# A Helical Minibinder on the Loops of a Phage Tail Fiber

A proline, flanked by an alanine and a phenylalanine, marks one of the loops that form this site on a tail fiber protein from Enterobacterales. A 64-residue helical minibinder lies across these loops. The structures here are computed models, so every effect on binding is a prediction and none is a measurement.

Target sequence: MPFARYFCIFINVGLGEGSALPVGVPVPWPSATPPAGWLKCNGAPFTTSQYPKLATVYPSGVLPDLRGEFLRGWDDGRGVDVGRAILSSQGDAIRNITGKFGNAQLYPAANTDGAFVGSDNVSQTNGLTQSSPGTGNGSVNFRFDASAVVPVASENRPRNVAFNYIVRAA

Starting binder: SKGKEFVKEYRKLRKKLGKISPKEFKKERDELLKKYGVTDELQEKFNLIDEKDWEEEFEEDEKQ

Structure prediction before any mutation:
């Protein structure tokens, strides 16, 4: 068979389309340089006339900036991430941590553990007796500091391995 | 430098992604690229290199 007939058979069966991810789907790539025909998801503009299928997927003419991002399922009315627009970015967050103390009795030395750190501002109380502990003018400050018990960073994040997100452009 | 100005303006525009419609973003993008004479070749390079190198690459493209 002539080379032209082999070439036409591959094109007509659409092996690149039928057996590959659609144009514009982000995939993890384990190096800095994408393969030929692939682009980084780094927020750069792309030439829409050169990549018309990609422009159908990203009509903005720009790829999302996925550097340092975790992909999250779009809410789409489920109510977990209410009103979230597809392709929008979201900063990290934690659930609120609340607590109280009350009825505290002050002693000259702080006794703390875990994330609570004792104060240097412990006031001495004069005239303490067995029947009146903590009756002085004492004051103490406590700090809550998560770094005393867990690793901290400028953002919340799981343990991870970084990949370069890329898309097939054509 | 012209390259520094482009990168600064593009970063401001990119912050609008997801906040304005894709059509509006495309319009602003096209206007910015035209204003600074960003070629198709330079756009291709931007998709492949680190963003910290865009200013230098812009300046080298202008020499051609």

That proline is the target's P45, touched at the outset by binder residues Y10, R29 and L33. Each variant is compared with the parent sequence, meaning the best design so far. Mutations always refer to the binder.

## Helices 2 and 3 across the loops

P22D leaves predicted binding essentially unchanged. Aspartate rests against the target's P59 and S60 just as proline does, so this spot on helix 2 appears not to need the ring. The parent sequence keeps proline.

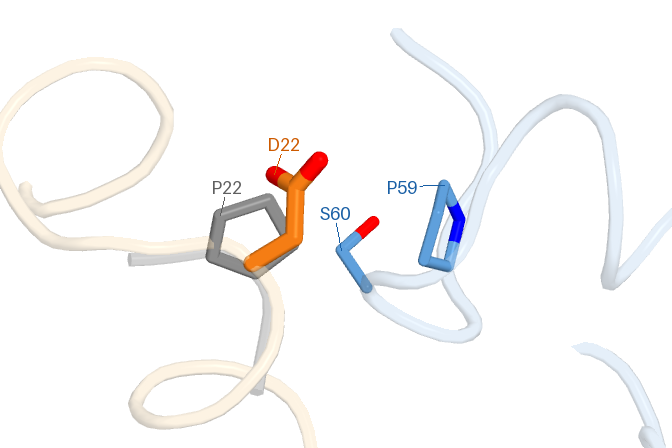
P22D beside target P59 and S60, with the old side chain in gray, the new one in orange and target residues in blue. In every panel, a dashed line is a polar contact in that particular model; the text follows the consensus of the predictions, so the two can differ.

D40E+Q43M comes out ahead in the prediction. On helix 3, glutamate preserves the aspartate's contact with target T47. Methionine gives up the glutamine's hydrogen bond to the T47 backbone and lies against target P45 and F46, whose nonpolar rings suit a flexible, hydrophobic chain. The binder's E44 also gains a hydrogen bond to target Q50. Neither mutation can be credited alone, and both enter the parent sequence.

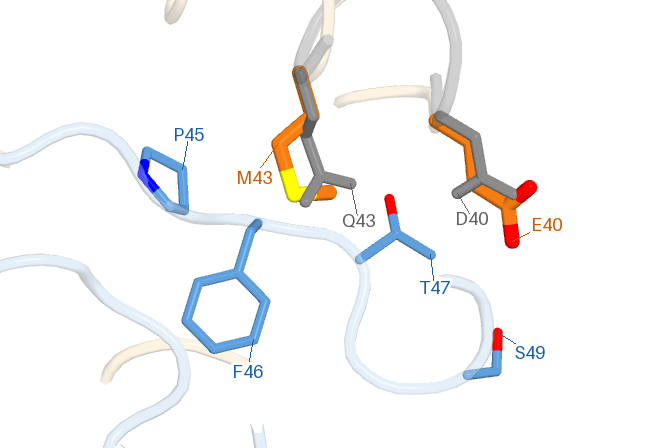
D40E+Q43M with target P45, F46, T47 and S49.

K26D is predicted to bind far more weakly. In helix 2, the lysine extends along target T48 and S60, whereas with aspartate the binder has no reliable placement at all. A short, negative side chain is probably a poor substitute for that long reach, and lysine stays.

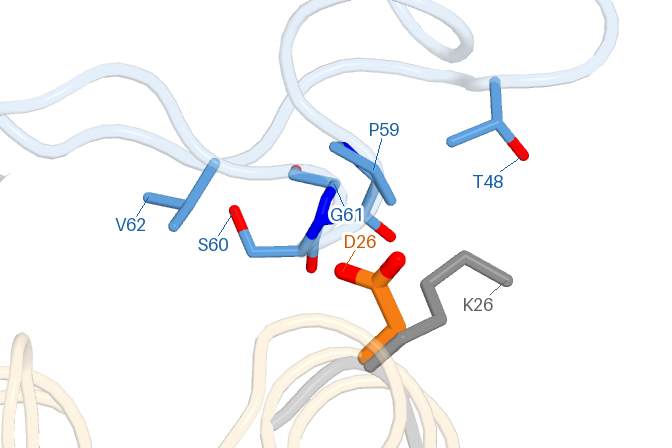
K26D, laid onto the parent's pose, with target T48, P59, S60, G61 and V62.

With F25V, the binder is predicted to bind more tightly. Phenylalanine on helix 2 touches target S60 and V62, while valine touches only S60. The binder's L17 also loses its hold on V62, but its N47 gains a hydrogen bond to target N42. A smaller side chain may let the binder settle differently, although the contacts do not clearly explain the gain. V25 is carried forward.

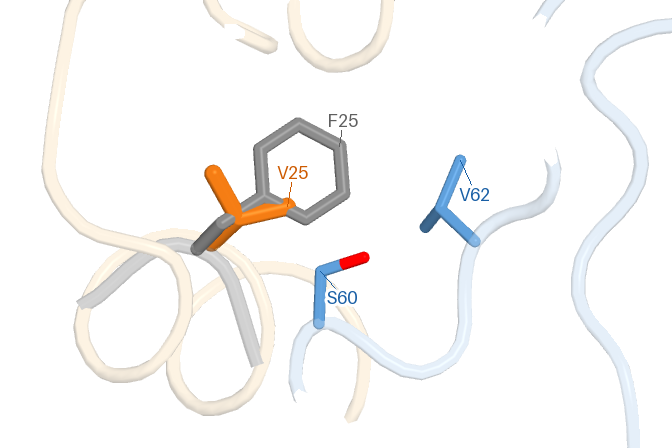
F25V with target S60 and V62.

## The middle of helix 3

E44A+F46K falls far behind in the prediction. Alanine cannot make the glutamate's hydrogen bond to target Q50. The binder's F46 only grazes target N42, A44 and P45, and lysine finds no lasting contact there. Placing a charge beside a largely nonpolar patch may be costly, but the two effects cannot be separated, and the pair is dropped.

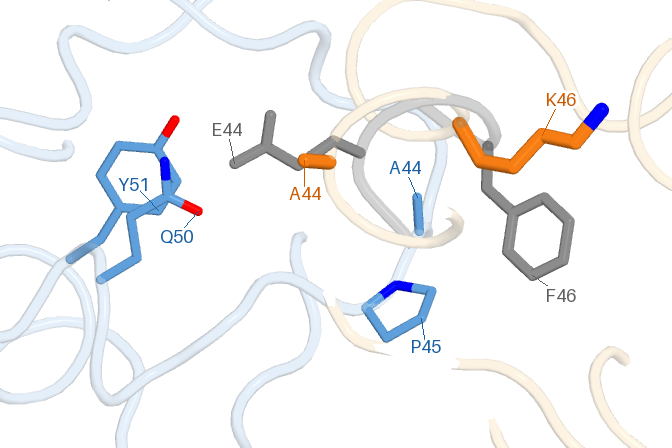
E44A+F46K with target A44, P45, Q50 and Y51.

M43L is predicted to bind worse. Leucine still meets target P45 but loses the methionine's contact with target F46. Elsewhere, the binder's N47 loses hydrogen bonds to target K40 and N42, even as its R14 and E40 gain polar contacts. Both side chains are hydrophobic, so shape is the likelier issue, with unbranched methionine reaching where leucine does not. Methionine remains.

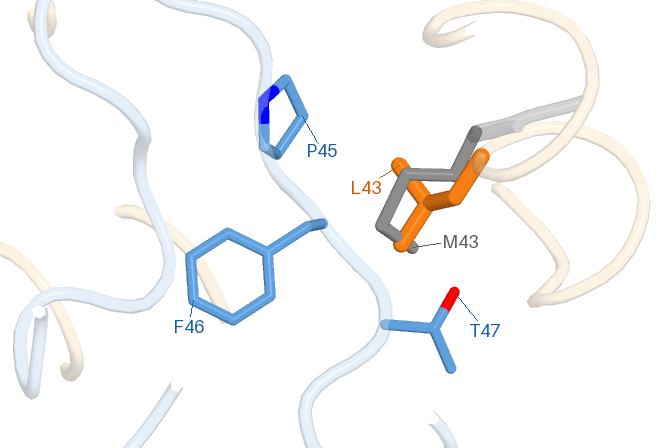
M43L with target P45, F46 and T47.

## Helix 1 and the loop after helix 3

R14D comes out far behind in the prediction. Arginine on helix 1 lies against target G43, though near the like-charged R67. Aspartate loses the G43 contact and puts a negative charge close to target D65, while the binder's N47 again loses hydrogen bonds to K40 and N42. Repulsion plausibly compounds the lost contact, and the mutation is discarded.

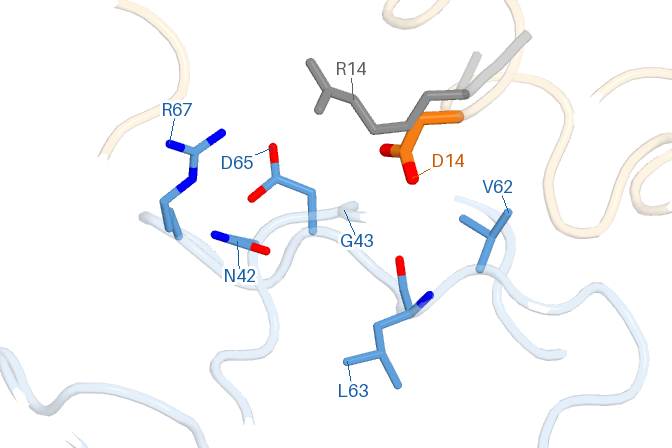
R14D with target N42, G43, V62, L63, D65 and R67.

I49M makes no real difference to the prediction. In the loop after helix 3, isoleucine only brushes target K40 and N42, and methionine only N42. The position seems too peripheral for the exchange to matter, so isoleucine stays.

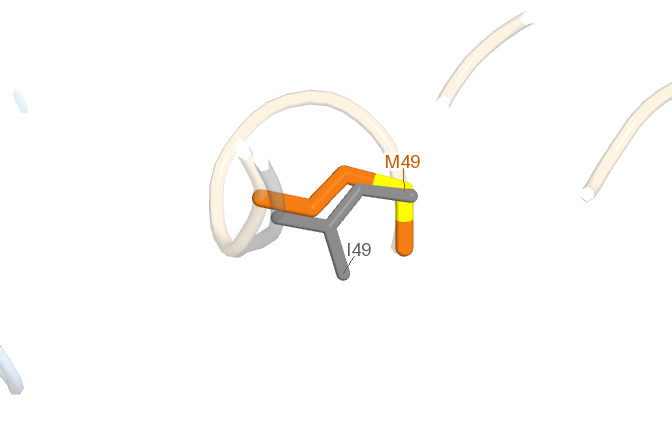
I49M, with no target residue close enough to be drawn.

R14G is predicted to bind more weakly and is not kept. Glycine makes no sustained contact with the target, and the binder's K26, M43 and N47 each lose some contact too. Its penalty is smaller than aspartate's, consistent with losing the side chain without adding repulsion. Glycine may also loosen the helix.

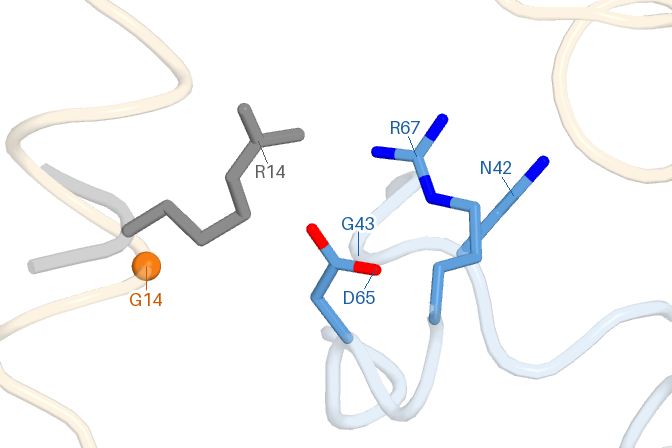
R14G with target N42, G43, D65 and R67.

R14H comes out level with the parent sequence in the prediction. Histidine retains G43, reaches target V62, P64 and D65, and hydrogen-bonds to the L63 backbone, though the binder's N47 loses a hydrogen bond to N42. Together, the substitutions here suggest a need for a sizable, nonacidic side chain, with a full positive charge optional. Arginine is retained.

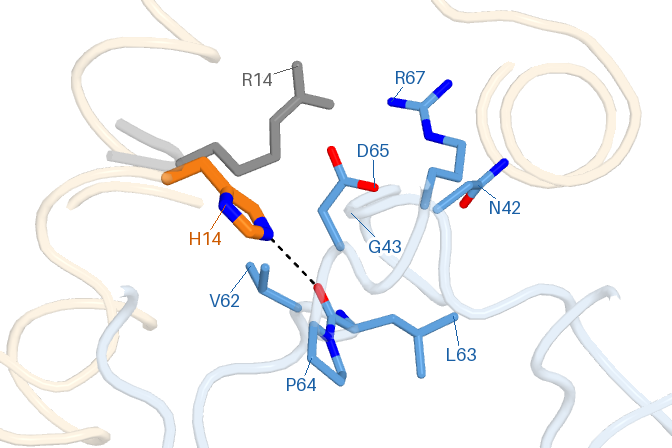
R14H with target N42, G43, V62, L63, P64, D65 and R67.

## Along target residues 45–48 and 59–62

For P22N+R29E, predicted binding is far worse. In the parent, P22 touches target P59 and S60, while R29, also on helix 2, lies against P45, G61 and V62 and hydrogen-bonds to the backbone of target F46 and G61. The variant yields no trustworthy binding arrangement and is dropped. Glutamate cannot donate hydrogen bonds as arginine does, and position 22 tolerates aspartate, so R29E is the likelier cause, though it is not tested alone.

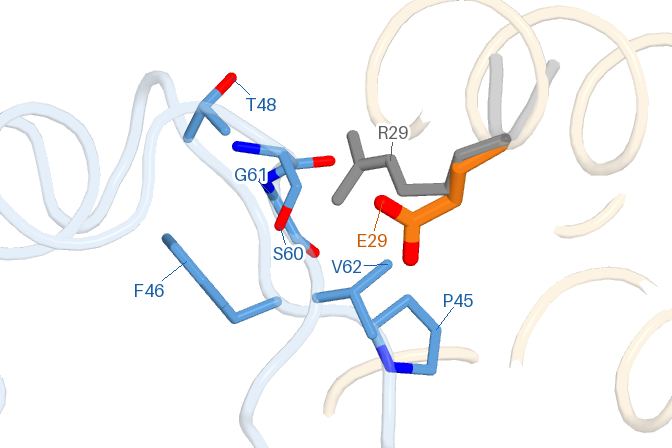
R29E, laid onto the parent's pose, with target P45, F46, T48, S60, G61 and V62.

K26Y+F46V comes out behind in the prediction. Tyrosine keeps the lysine's contacts with target T48 and S60 and adds a hydrogen bond to T48. Valine at binder position 46 skims only N42, losing the phenylalanine's light touch on A44 and P45. Valine's short reach or the loss of lysine's charge could be responsible, and neither mutation is adopted.

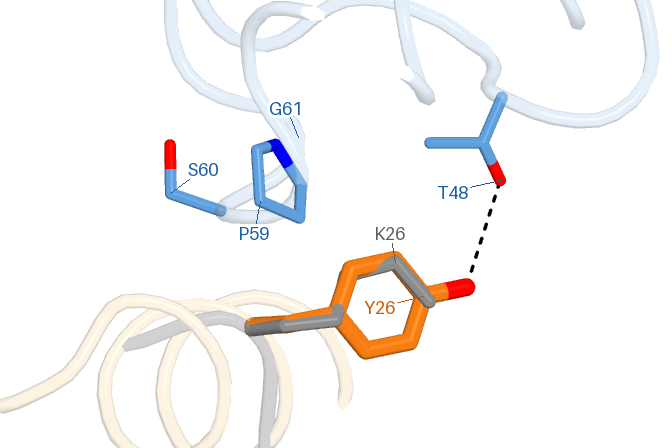
K26Y with target T48, P59, S60 and G61.

V25T+M43N is predicted to bind much more weakly. The parent's V25 meets target S60 and its M43 covers target P45 and F46, but the variant cannot be placed with confidence. Both mutations make hydrophobic positions polar, which probably undermines the packing, although their shares are unknown. The parent sequence stands.

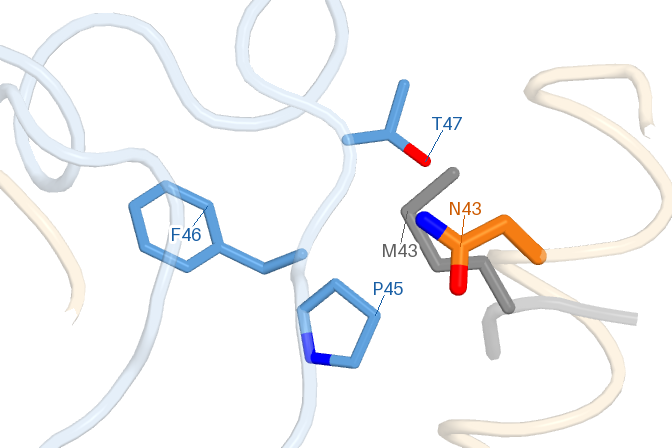
M43N, laid onto the parent's pose, with target P45, F46 and T47.

## Around P45 and the edges of the site

F46M is predicted to bind better. Where the binder's phenylalanine only grazes the loop, methionine sits firmly against target P45, perhaps because a flexible chain fits the proline more closely than a rigid ring can. The binder's R14 gains a hydrogen bond to the N42 backbone, while M43 adds contact with T47 and E44 with Y51. M46 joins the parent sequence.

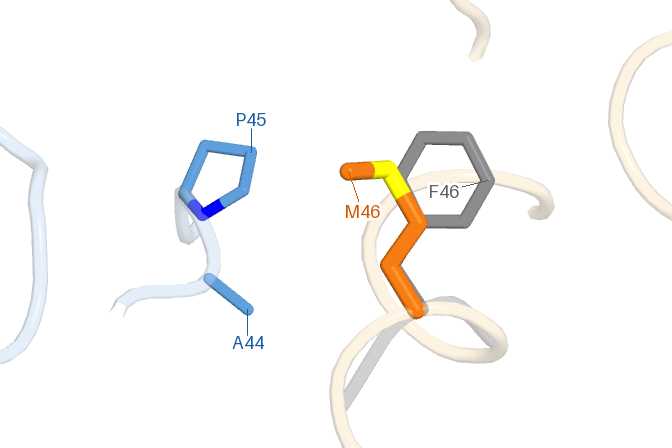
F46M with target A44 and P45.

Predicted binding holds steady with E44R. Glutamate hydrogen-bonds to target Q50 and Y51, whereas arginine has no persistent partner. Those bonds apparently add little, perhaps because water satisfies such groups about as well. This also hints that F46K is the costlier half of E44A+F46K. Glutamate stays.

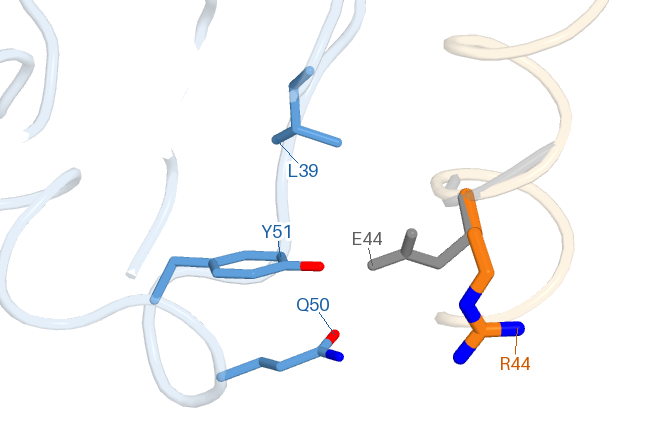
E44R with target L39, Q50 and Y51.

L17F+P22Y is predicted to bind worse. In the loop after helix 1, phenylalanine turns the leucine's glancing contacts into closer ones with target G43 and V62. Tyrosine keeps the proline's contact with P59 but loses S60. The binder's K26 also leaves T48, and its N47 loses hydrogen bonds with K40. The added bulk may shift the binder, and the pair is not kept.

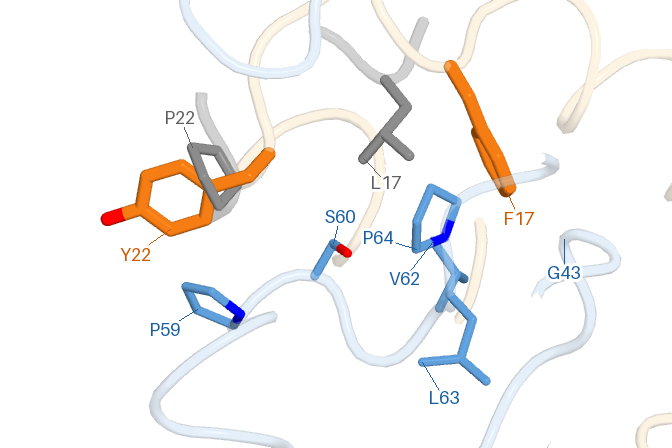
L17F+P22Y with target G43, P59, S60, V62, L63 and P64.

## What the target asks of a binder

The best design overall carries F25V+D40E+Q43M+F46M. It comes out far ahead of the starting binder in the prediction, with a confidently modeled interface.

Final binder: SKGKEFVKEYRKLRKKLGKISPKEVKKERDELLKKYGVTEELMEKMNLIDEKDWEEEFEEDEKQ

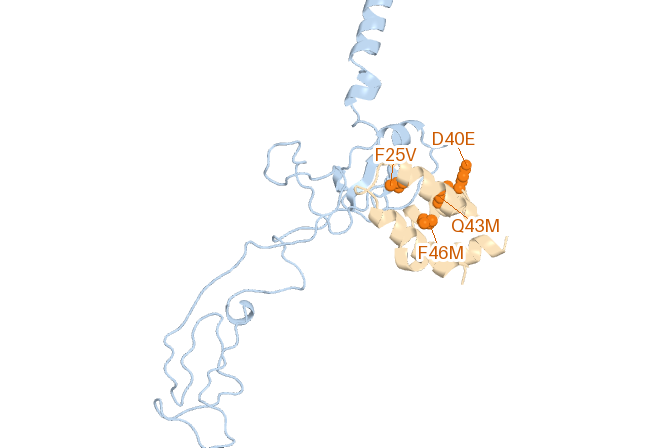
The final complex, with the target in pale blue, the binder in pale orange and the side chains that differ from the start as orange spheres.

The predictions favor flexible, hydrophobic side chains around target P45, with methionine at binder positions 43 and 46. On helix 2, they favor compact valine at 25 and the retention of long, basic K26 and R29, the latter bonding to the backbone of target F46 and G61. Position 14 suits arginine or histidine, and in the final model R14 forms a salt bridge with target D65. Binder residues Y10, N47, L48 and E51, never varied, supply polar contacts with target G43, K40, N42 and R67.

Positions 22, 44 and 49 each tolerate the single substitution tried. The predictions disfavor aspartate at 14 or 26, glycine at 14 and leucine at 43. On the less direct evidence of paired mutations, they also argue against glutamate at 29, polar residues at 25 and 43, lysine or valine at 46, and aromatic bulk at 17, 22 and 26.